The target was the addiction module toxin RelE from Hyphomicrobiales, or possibly one domain of it: MKLVWTARAKADLRAIALYVADFSPTAALALVRRLRSAAAQLVDYPHSGRAGRVEETRELVVAGTSYILPYRVRDGRVEILAVLHASRQWPGQL

The starting binder was a nanobody (VHH) of 121 residues: QLQLVESGGGLVQAGGSMRLSCAASGTISNWRMGWHRQAPGKQRELVAILWNTNTNYDDSVKGRFTISRDNTKNTVYLQMNSLKVEDTAVYYCAAKAPPIGLGSFTGYEYWGQGTQVTVSS

Modelled complex:
Amino acid sequence: MKLVWTARAKADLRAIALYVADFSPTAALALVRRLRSAAAQLVDYPHSGRAGRVEETRELVVAGTSYILPYRVRDGRVEILAVLHASRQWPGQL
Amino acid sequence: QLQLVESGGGLVQAGGSMRLSCAASGTISNWRMGWHRQAPGKQRELVAILWNTNTNYDDSVKGRFTISRDNTKNTVYLQMNSLKVEDTAVYYCAAKAPPIGLGSFTGYEYWGQGTQVTVSS
């Protein structure tokens, strides 16, 4: 099982890192590491996220953060589709 | 559209204390909140910043100023103790929305109109 971050998910992660780094570069690093670590656990447990708001996706709520990782499992890959802030309601498109 | 309104400024003697308030028109519970100040003839500078439960302060105010938030009132405070003449400035509240995903890079930044703090010797 391989882990893949889409271009959108990478851009989301960069935006989050920049947002936090204005406050603290150390906190930005810790948050990015936590998000990447949570995504990496999906390689061993690809169905551990809840059913996603978008058909054929799942969502991992990353404990200790305000972020959710929508993902899908196909062709032997876990694909991280975006990095969404939990306080915002999304229309259900990814 | 978030609106921020500062209050609590005024005239205070050196060594005194003052608390500023910043009332937000909507929820700010997951936002990066900050206080900035601008003294006459100087550039606006960061004073204090709050994100979640983490705070950071400019060295010139560390130990004297405290930023806090009451999420039930959507209000951010700046408690200013041991005030000095050099703390004289217009104080601005700022809020920066977190990135929301799906192509976002930075959130919008919102500013209040400012409240004057004058410290007399």

The site on RelE had two parts. Its helices presented hydrophobic and aromatic residues, including Ile16, Tyr19, Val20 and Phe23, alongside the charged Arg8, Asp12 and Asp22. Its loops supplied Ser66, Tyr67 and a stretch from Ala82 to Leu94 that included His85 and Arg88.

All structures and outcomes here were computed from models of the binding interface, and none was measured. Each mutant was built on, and compared with, the best design so far, called the reference. Residues are numbered sequentially along each chain, without an antibody numbering scheme.

## Mutant 1: I100R

The CDR3 mutation I100R scored below the starting design. It exchanged a branched hydrocarbon for a long, positively charged side chain. Neither the start nor the mutant could be placed reliably on RelE, so contacts could not explain the difference.

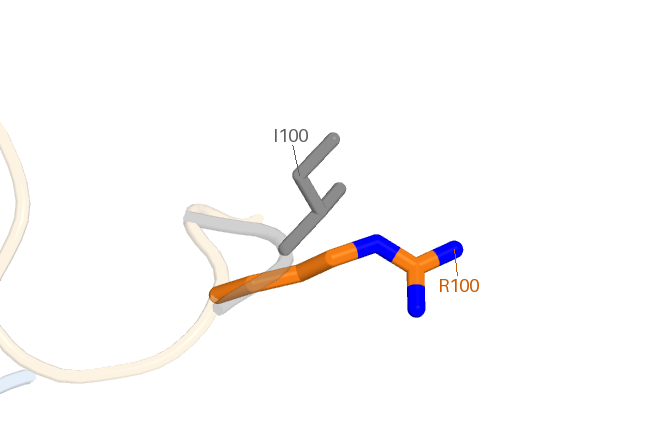
I100R with the old binder laid onto the new pose, the old side chain in gray and the new in orange; target residues, blue in close-ups, are too distant to appear here. The close-ups each come from a single predicted structure, whose polar contacts are dashed; a bond that most other predictions lack is treated as absent in the text.

## Mutant 2: R32Y and G101S

Pairing R32Y in CDR1 with G101S in CDR3 was disfavored by the calculation. One mutation traded a charge for an aromatic ring, and the other added a small side chain to a flexible stretch of backbone. The binding mode remained uncertain, and their effects could not be separated.

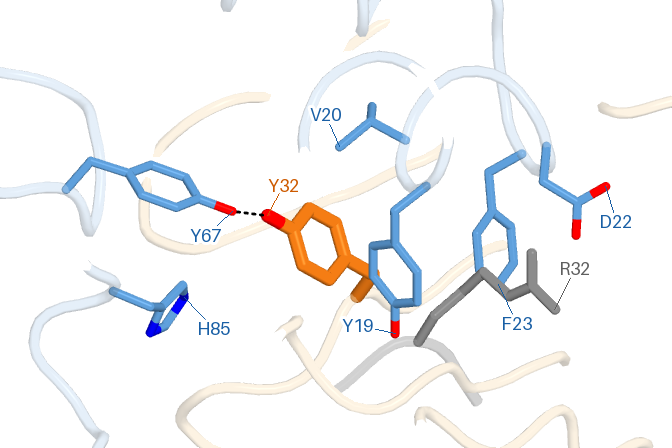
R32Y with target residues Tyr19, Val20, Asp22, Phe23, Tyr67 and His85.

## Mutant 3: R32M and P99S

Together, R32M and P99S were predicted to weaken binding. Methionine removed a charge from CDR1, while serine replaced a CDR3 proline. Losing a proline can loosen a loop, but there was no dependable model of the complex to support that explanation.

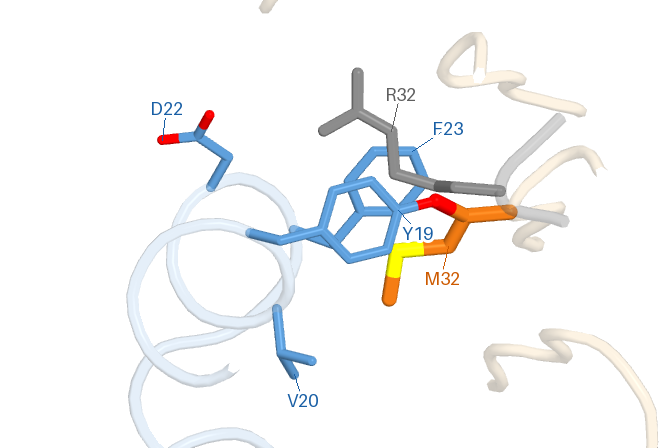
R32M beside the target's Tyr19, Val20, Asp22 and Phe23.

## Mutant 4: P99L

On its own, P99L scored below the reference. Leucine kept the position hydrophobic but lacked the ring that restricts a proline's backbone. This suggested that the shape or rigidity of the binder's Pro99 mattered, although the contacts were still unresolved.

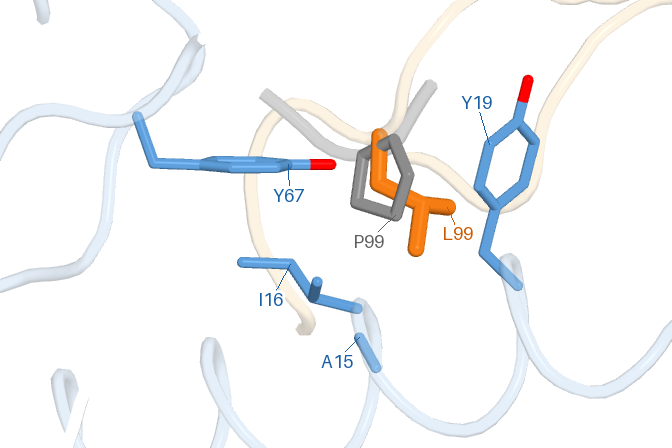
P99L with target residues Ala15, Ile16, Tyr19 and Tyr67.

## Mutant 5: N54R and P98L

The combination of N54R and P98L was predicted to destabilize the complex. It added a positive charge to CDR2 and removed the other CDR3 proline. With no trustworthy placement of the nanobody, the cause remained open.

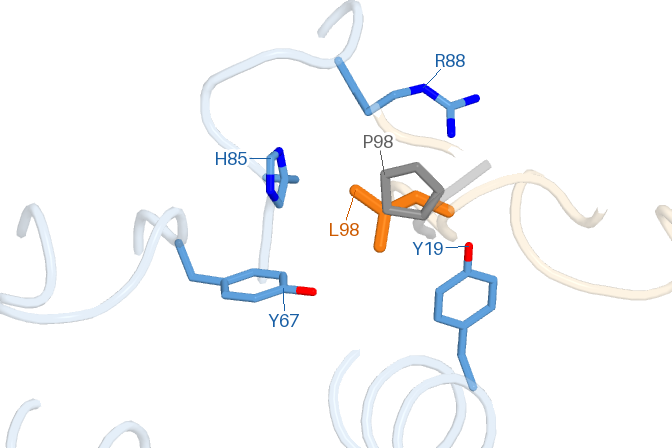
P98L with Tyr19, Tyr67, His85 and Arg88 of the target.

## Mutant 6: N54I and I100H

A mutant carrying N54I and I100H was disfavored. CDR2 became more hydrophobic and CDR3 more polar, but the model offered no reliable interface in which to judge either change.

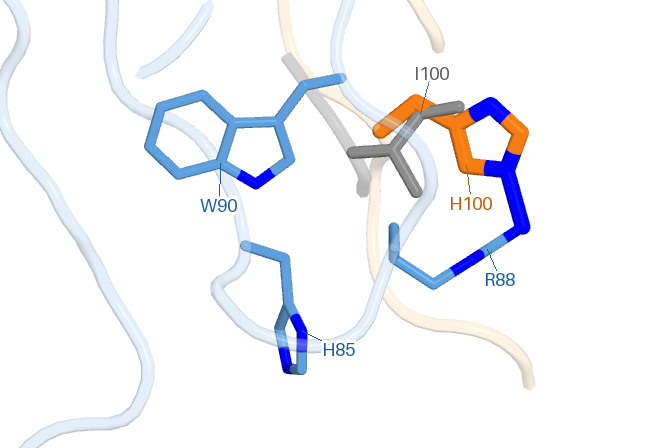
I100H near target residues His85, Arg88 and Trp90.

## Mutant 7: L102D

L102D was predicted to weaken binding. A carboxylate is much costlier to remove from water than a leucine side chain, which would matter if this part of CDR3 had to be buried. That remained an inference, as neither design had a well-defined position on the target.

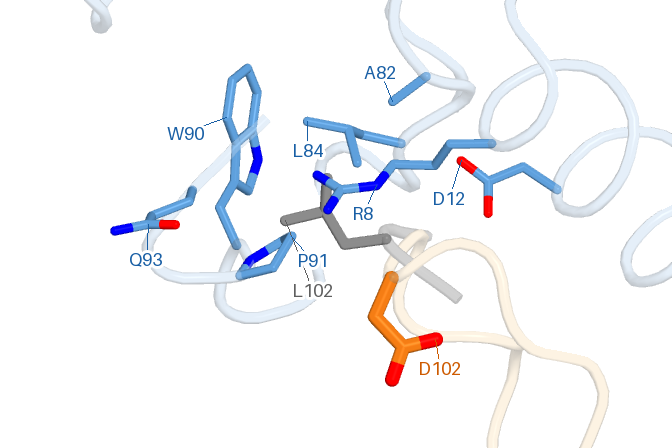
L102D among target residues including Arg8, Asp12, Ala82, Leu84 and Pro91.

## Mutant 8: N30D

N30D, in CDR1, was predicted to strengthen binding and became the new reference. The nanobody now had a confidently modelled position, with its Asp30 resting against the target's Ser66 and His85 and hydrogen bonding to both.

Aspartate is about the size of asparagine, but its side chain ends in a charged pair of hydrogen bond acceptors. These plausibly suited the serine hydroxyl and histidine ring better than the neutral amide had.

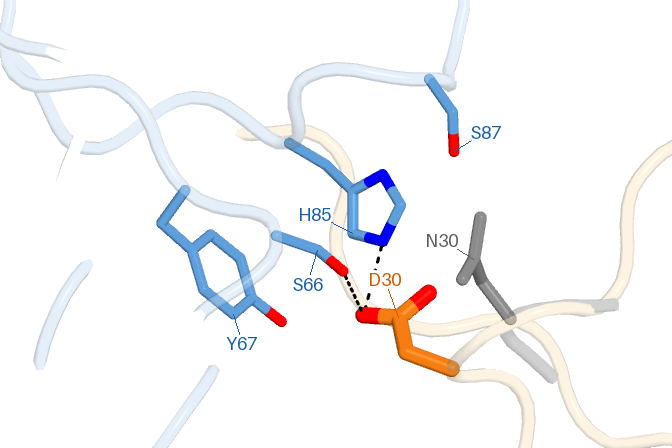
N30D with target residues Ser66, Tyr67, His85 and Ser87.

## Mutant 9: R32H and G103Y

With R32H and G103Y added, the design scored below the Asp30 reference. The binder's Arg32 had formed a salt bridge with the target's Asp22 and a backbone hydrogen bond to its Tyr19. In CDR3, the backbone of Gly103 had bonded to target Asp12.

The mutant could no longer be placed with confidence. A shorter, mostly neutral histidine may have fitted the helix poorly, or tyrosine may have crowded CDR3.

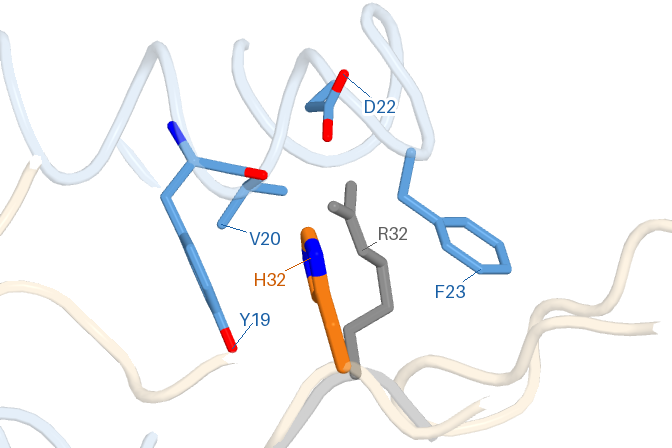
R32H beside target residues Tyr19, Val20, Asp22 and Phe23.

## Mutant 10: W31Y and I49R

W31Y with I49R was predicted to destabilize the complex. In the reference, the binder's Trp31 had only grazed target Tyr19 and Arg88, while its Ile49 lay against target Phe23. The mutant had no clear binding mode. Shrinking the CDR1 aromatic could have altered that loop, and arginine put a charge at a hydrophobic contact, but this pair did not show which mattered.

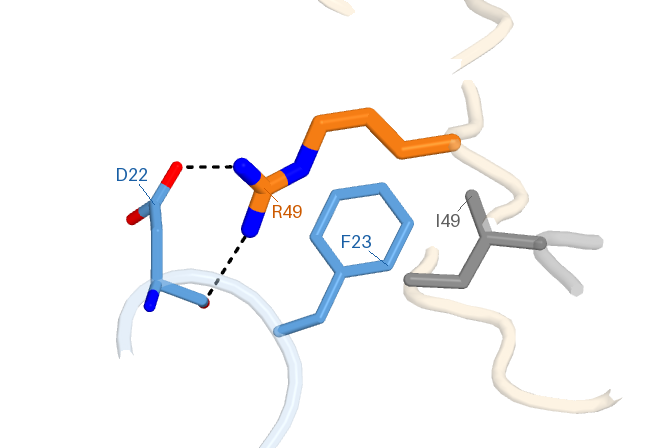
I49R with the target's Asp22 and Phe23.

## Mutant 11: I100R with Asp30 in place

I100R, this time made on the Asp30 reference, scored far below it. The binder's Ile100 had made a backbone-to-backbone hydrogen bond with target His85 and nestled against target Arg88 and Trp90. With arginine there, the model lost its well-defined arrangement. Repulsion from the target's Arg88 was a likely reason, since both side chains carry a positive charge.

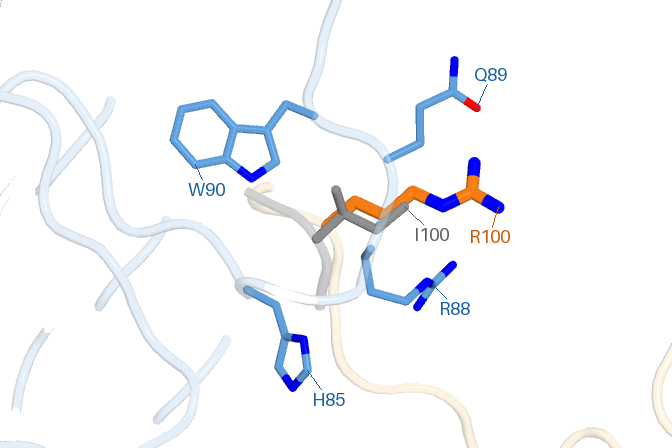
I100R with target residues His85, Arg88, Gln89 and Trp90.

## Mutant 12: P98E and I100D

The double mutation P98E and I100D was strongly disfavored by the calculation. The binder's Pro98 had sat against target Tyr19 and His85, its backbone bonded to target Arg88, while Ile100 engaged the same target loop.

Acidic residues might seem good partners for that arginine, yet no reliable complex emerged. The cost of burying nearby negative charges, along with the loss of proline's rigidity, may have outweighed any attraction.

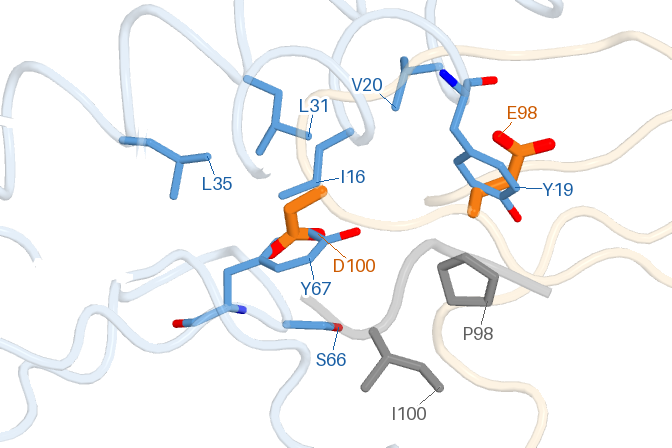
P98E and I100D, with the mutant laid onto the earlier design's pose and target residues including Ile16, Tyr19, Val20, Ser66 and Tyr67.

## Mutant 13: I49R and I100S

I49R combined with I100S scored about level with the reference, and neither was carried forward. The binder's Arg49 kept isoleucine's contact with target Phe23 and engaged target Asp22 through a salt bridge and a hydrogen bond to its backbone. Binder Ser100 touched and hydrogen bonded to target Arg88, but gave up the backbone bond to His85 and the contact with Trp90.

Elsewhere, the binder's Trp31 and Ala97 gained contacts with target Ser87 and Arg88, respectively. Its Trp51 lost touch with target Leu31, and its Leu102 with target Arg8 and Asp12. The gains and losses appeared to cancel.

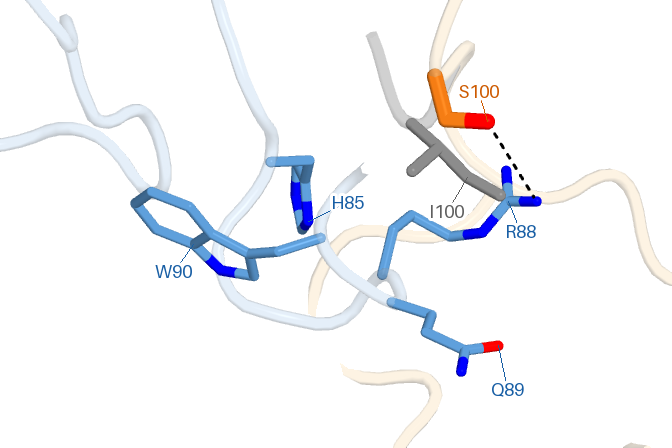
I100S with His85, Arg88, Gln89 and Trp90 of the target.

## Mutant 14: R32M and I49M

R32M and I49M together were predicted to stabilize the complex, and both joined Asp30 in the reference. The binder's Met32 gave up the salt bridge to target Asp22, kept the backbone hydrogen bond to target Tyr19, and settled against both Tyr19 and Phe23. Binder Met49 touched Phe23 as isoleucine had. The binder's Asn56 also gained a hydrogen bond to the Phe23 backbone, while its Leu102 lost contact with target Trp90.

Flexible, nonpolar methionine fits well against aromatic rings, which may have been worth more than the salt bridge. Neither mutation was tested alone, however, and R32M had been disfavored when paired with P99S in the starting design.

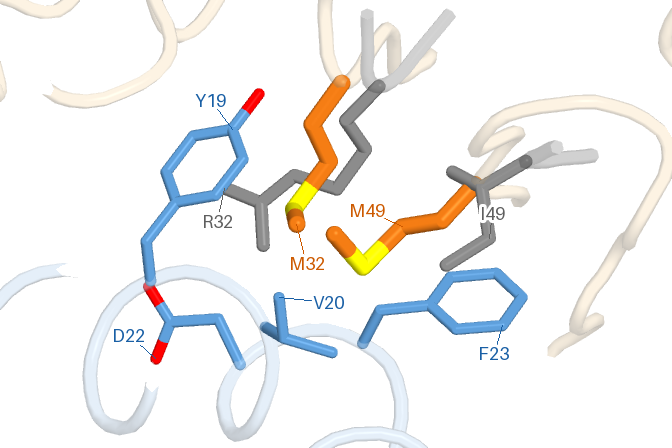
R32M and I49M with target residues Tyr19, Val20, Asp22 and Phe23.

## Mutant 15: G103Y

G103Y alone scored below the new reference. The binder's Gly103 had bonded through its backbone to target Asp12, whereas tyrosine found no consistent partner. Nearby, binder Ile100 lost its backbone bond to target His85, and binder Leu102 parted from target Leu84.

New CDR1 contacts with target Ser66 and Ser87 did not compensate. The spread of the losses suggested that glycine allowed a CDR3 shape that the bulky ring disturbed.

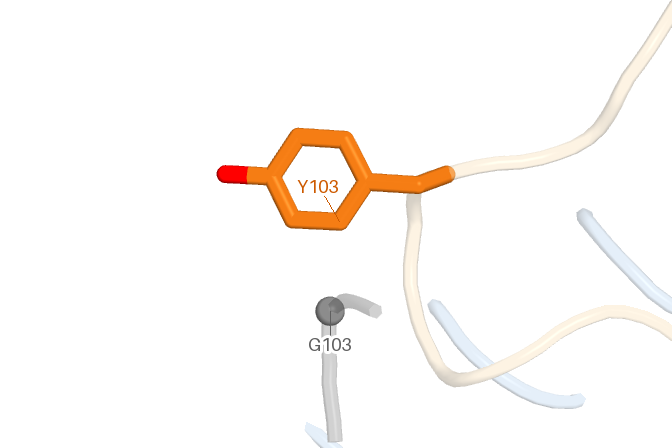
G103Y with the old binder laid onto the new pose, and no target residue near enough to be drawn.

## Mutant 16: M49T and I100L

The pair M49T and I100L was favored by the calculation, and both were kept. The binder's smaller Thr49 still reached target Phe23. Its Leu100 retained the backbone bond to target His85 and the contact with Arg88, and now leaned on His85 in place of Trp90.

Binder Pro99 gained a backbone hydrogen bond to target Tyr67, and binder Leu102 met target Arg88. Backbone bonds from the binder's Pro98 to target Arg88 and from its Gly103 to target Asp12 were lost. Leucine's different branching may have let CDR3 settle more comfortably, though the benefit could not be assigned to either mutation.

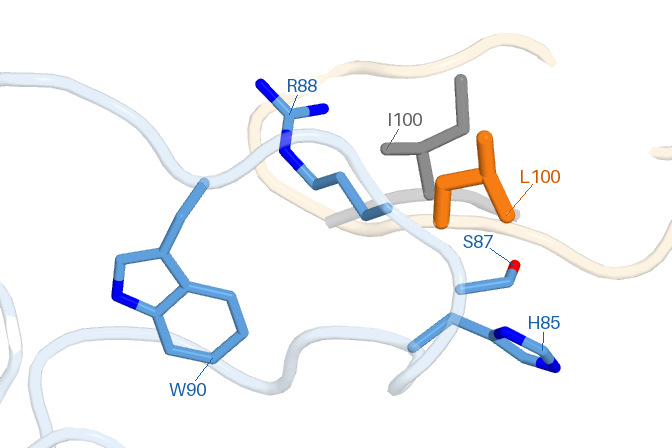
I100L with target residues His85, Ser87, Arg88 and Trp90.

## The final design

Mutant 16 was the best design overall and scored far above the start, with a confidently predicted interface. It differed from the start by N30D, R32M, I49T and I100L.

Its sequence was: QLQLVESGGGLVQAGGSMRLSCAASGTISDWMMGWHRQAPGKQRELVATLWNTNTNYDDSVKGRFTISRDNTKNTVYLQMNSLKVEDTAVYYCAAKAPPLGLGSFTGYEYWGQGTQVTVSS

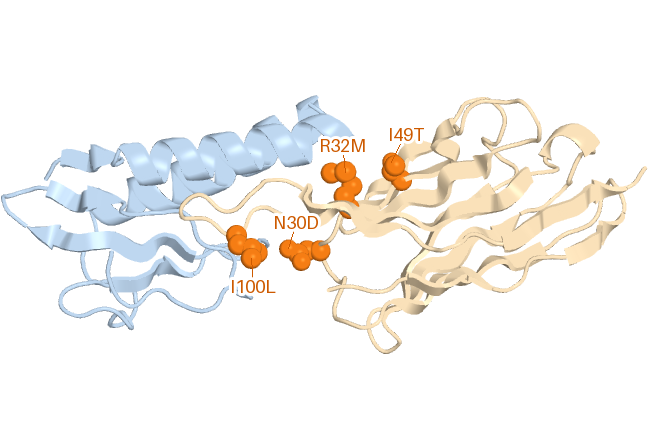
The whole final complex, with the target in pale blue, the binder in pale orange and the side chains that differ from the start as orange spheres.

## What this target wanted from a binder

The predictions favored a short, acidic hydrogen bond acceptor at binder position 30, facing the target's Ser66 and His85. This was the only gain traced to a single mutation. Around the target's Tyr19 and Phe23, they favored mostly uncharged packing from the binder's Met32, Thr49, Trp51, Asn54 and Asn56, with Trp51 also covering target Val20, Ala27 and Leu31. Position 49 reached Phe23 with quite varied side chains, and the binder's Lys96 supplied a salt bridge to target Asp22.

In CDR3, the favored pattern began with prolines at 98 and 99 against target Tyr19. It continued with an uncharged residue at 100, leucine in the best design, whose backbone paired with target His85, and with Gly101, whose backbone bonded to target Arg88. Hydrophobic Leu102 lay among target Ala82, Leu84, Pro91 and Leu94, followed by a glycine at 103.

The calculations argued against charge at binder positions 100 and 102, bulk at 103 and replacement of either proline, although the evidence for Pro98 and for aspartate at 100 came only from double mutants.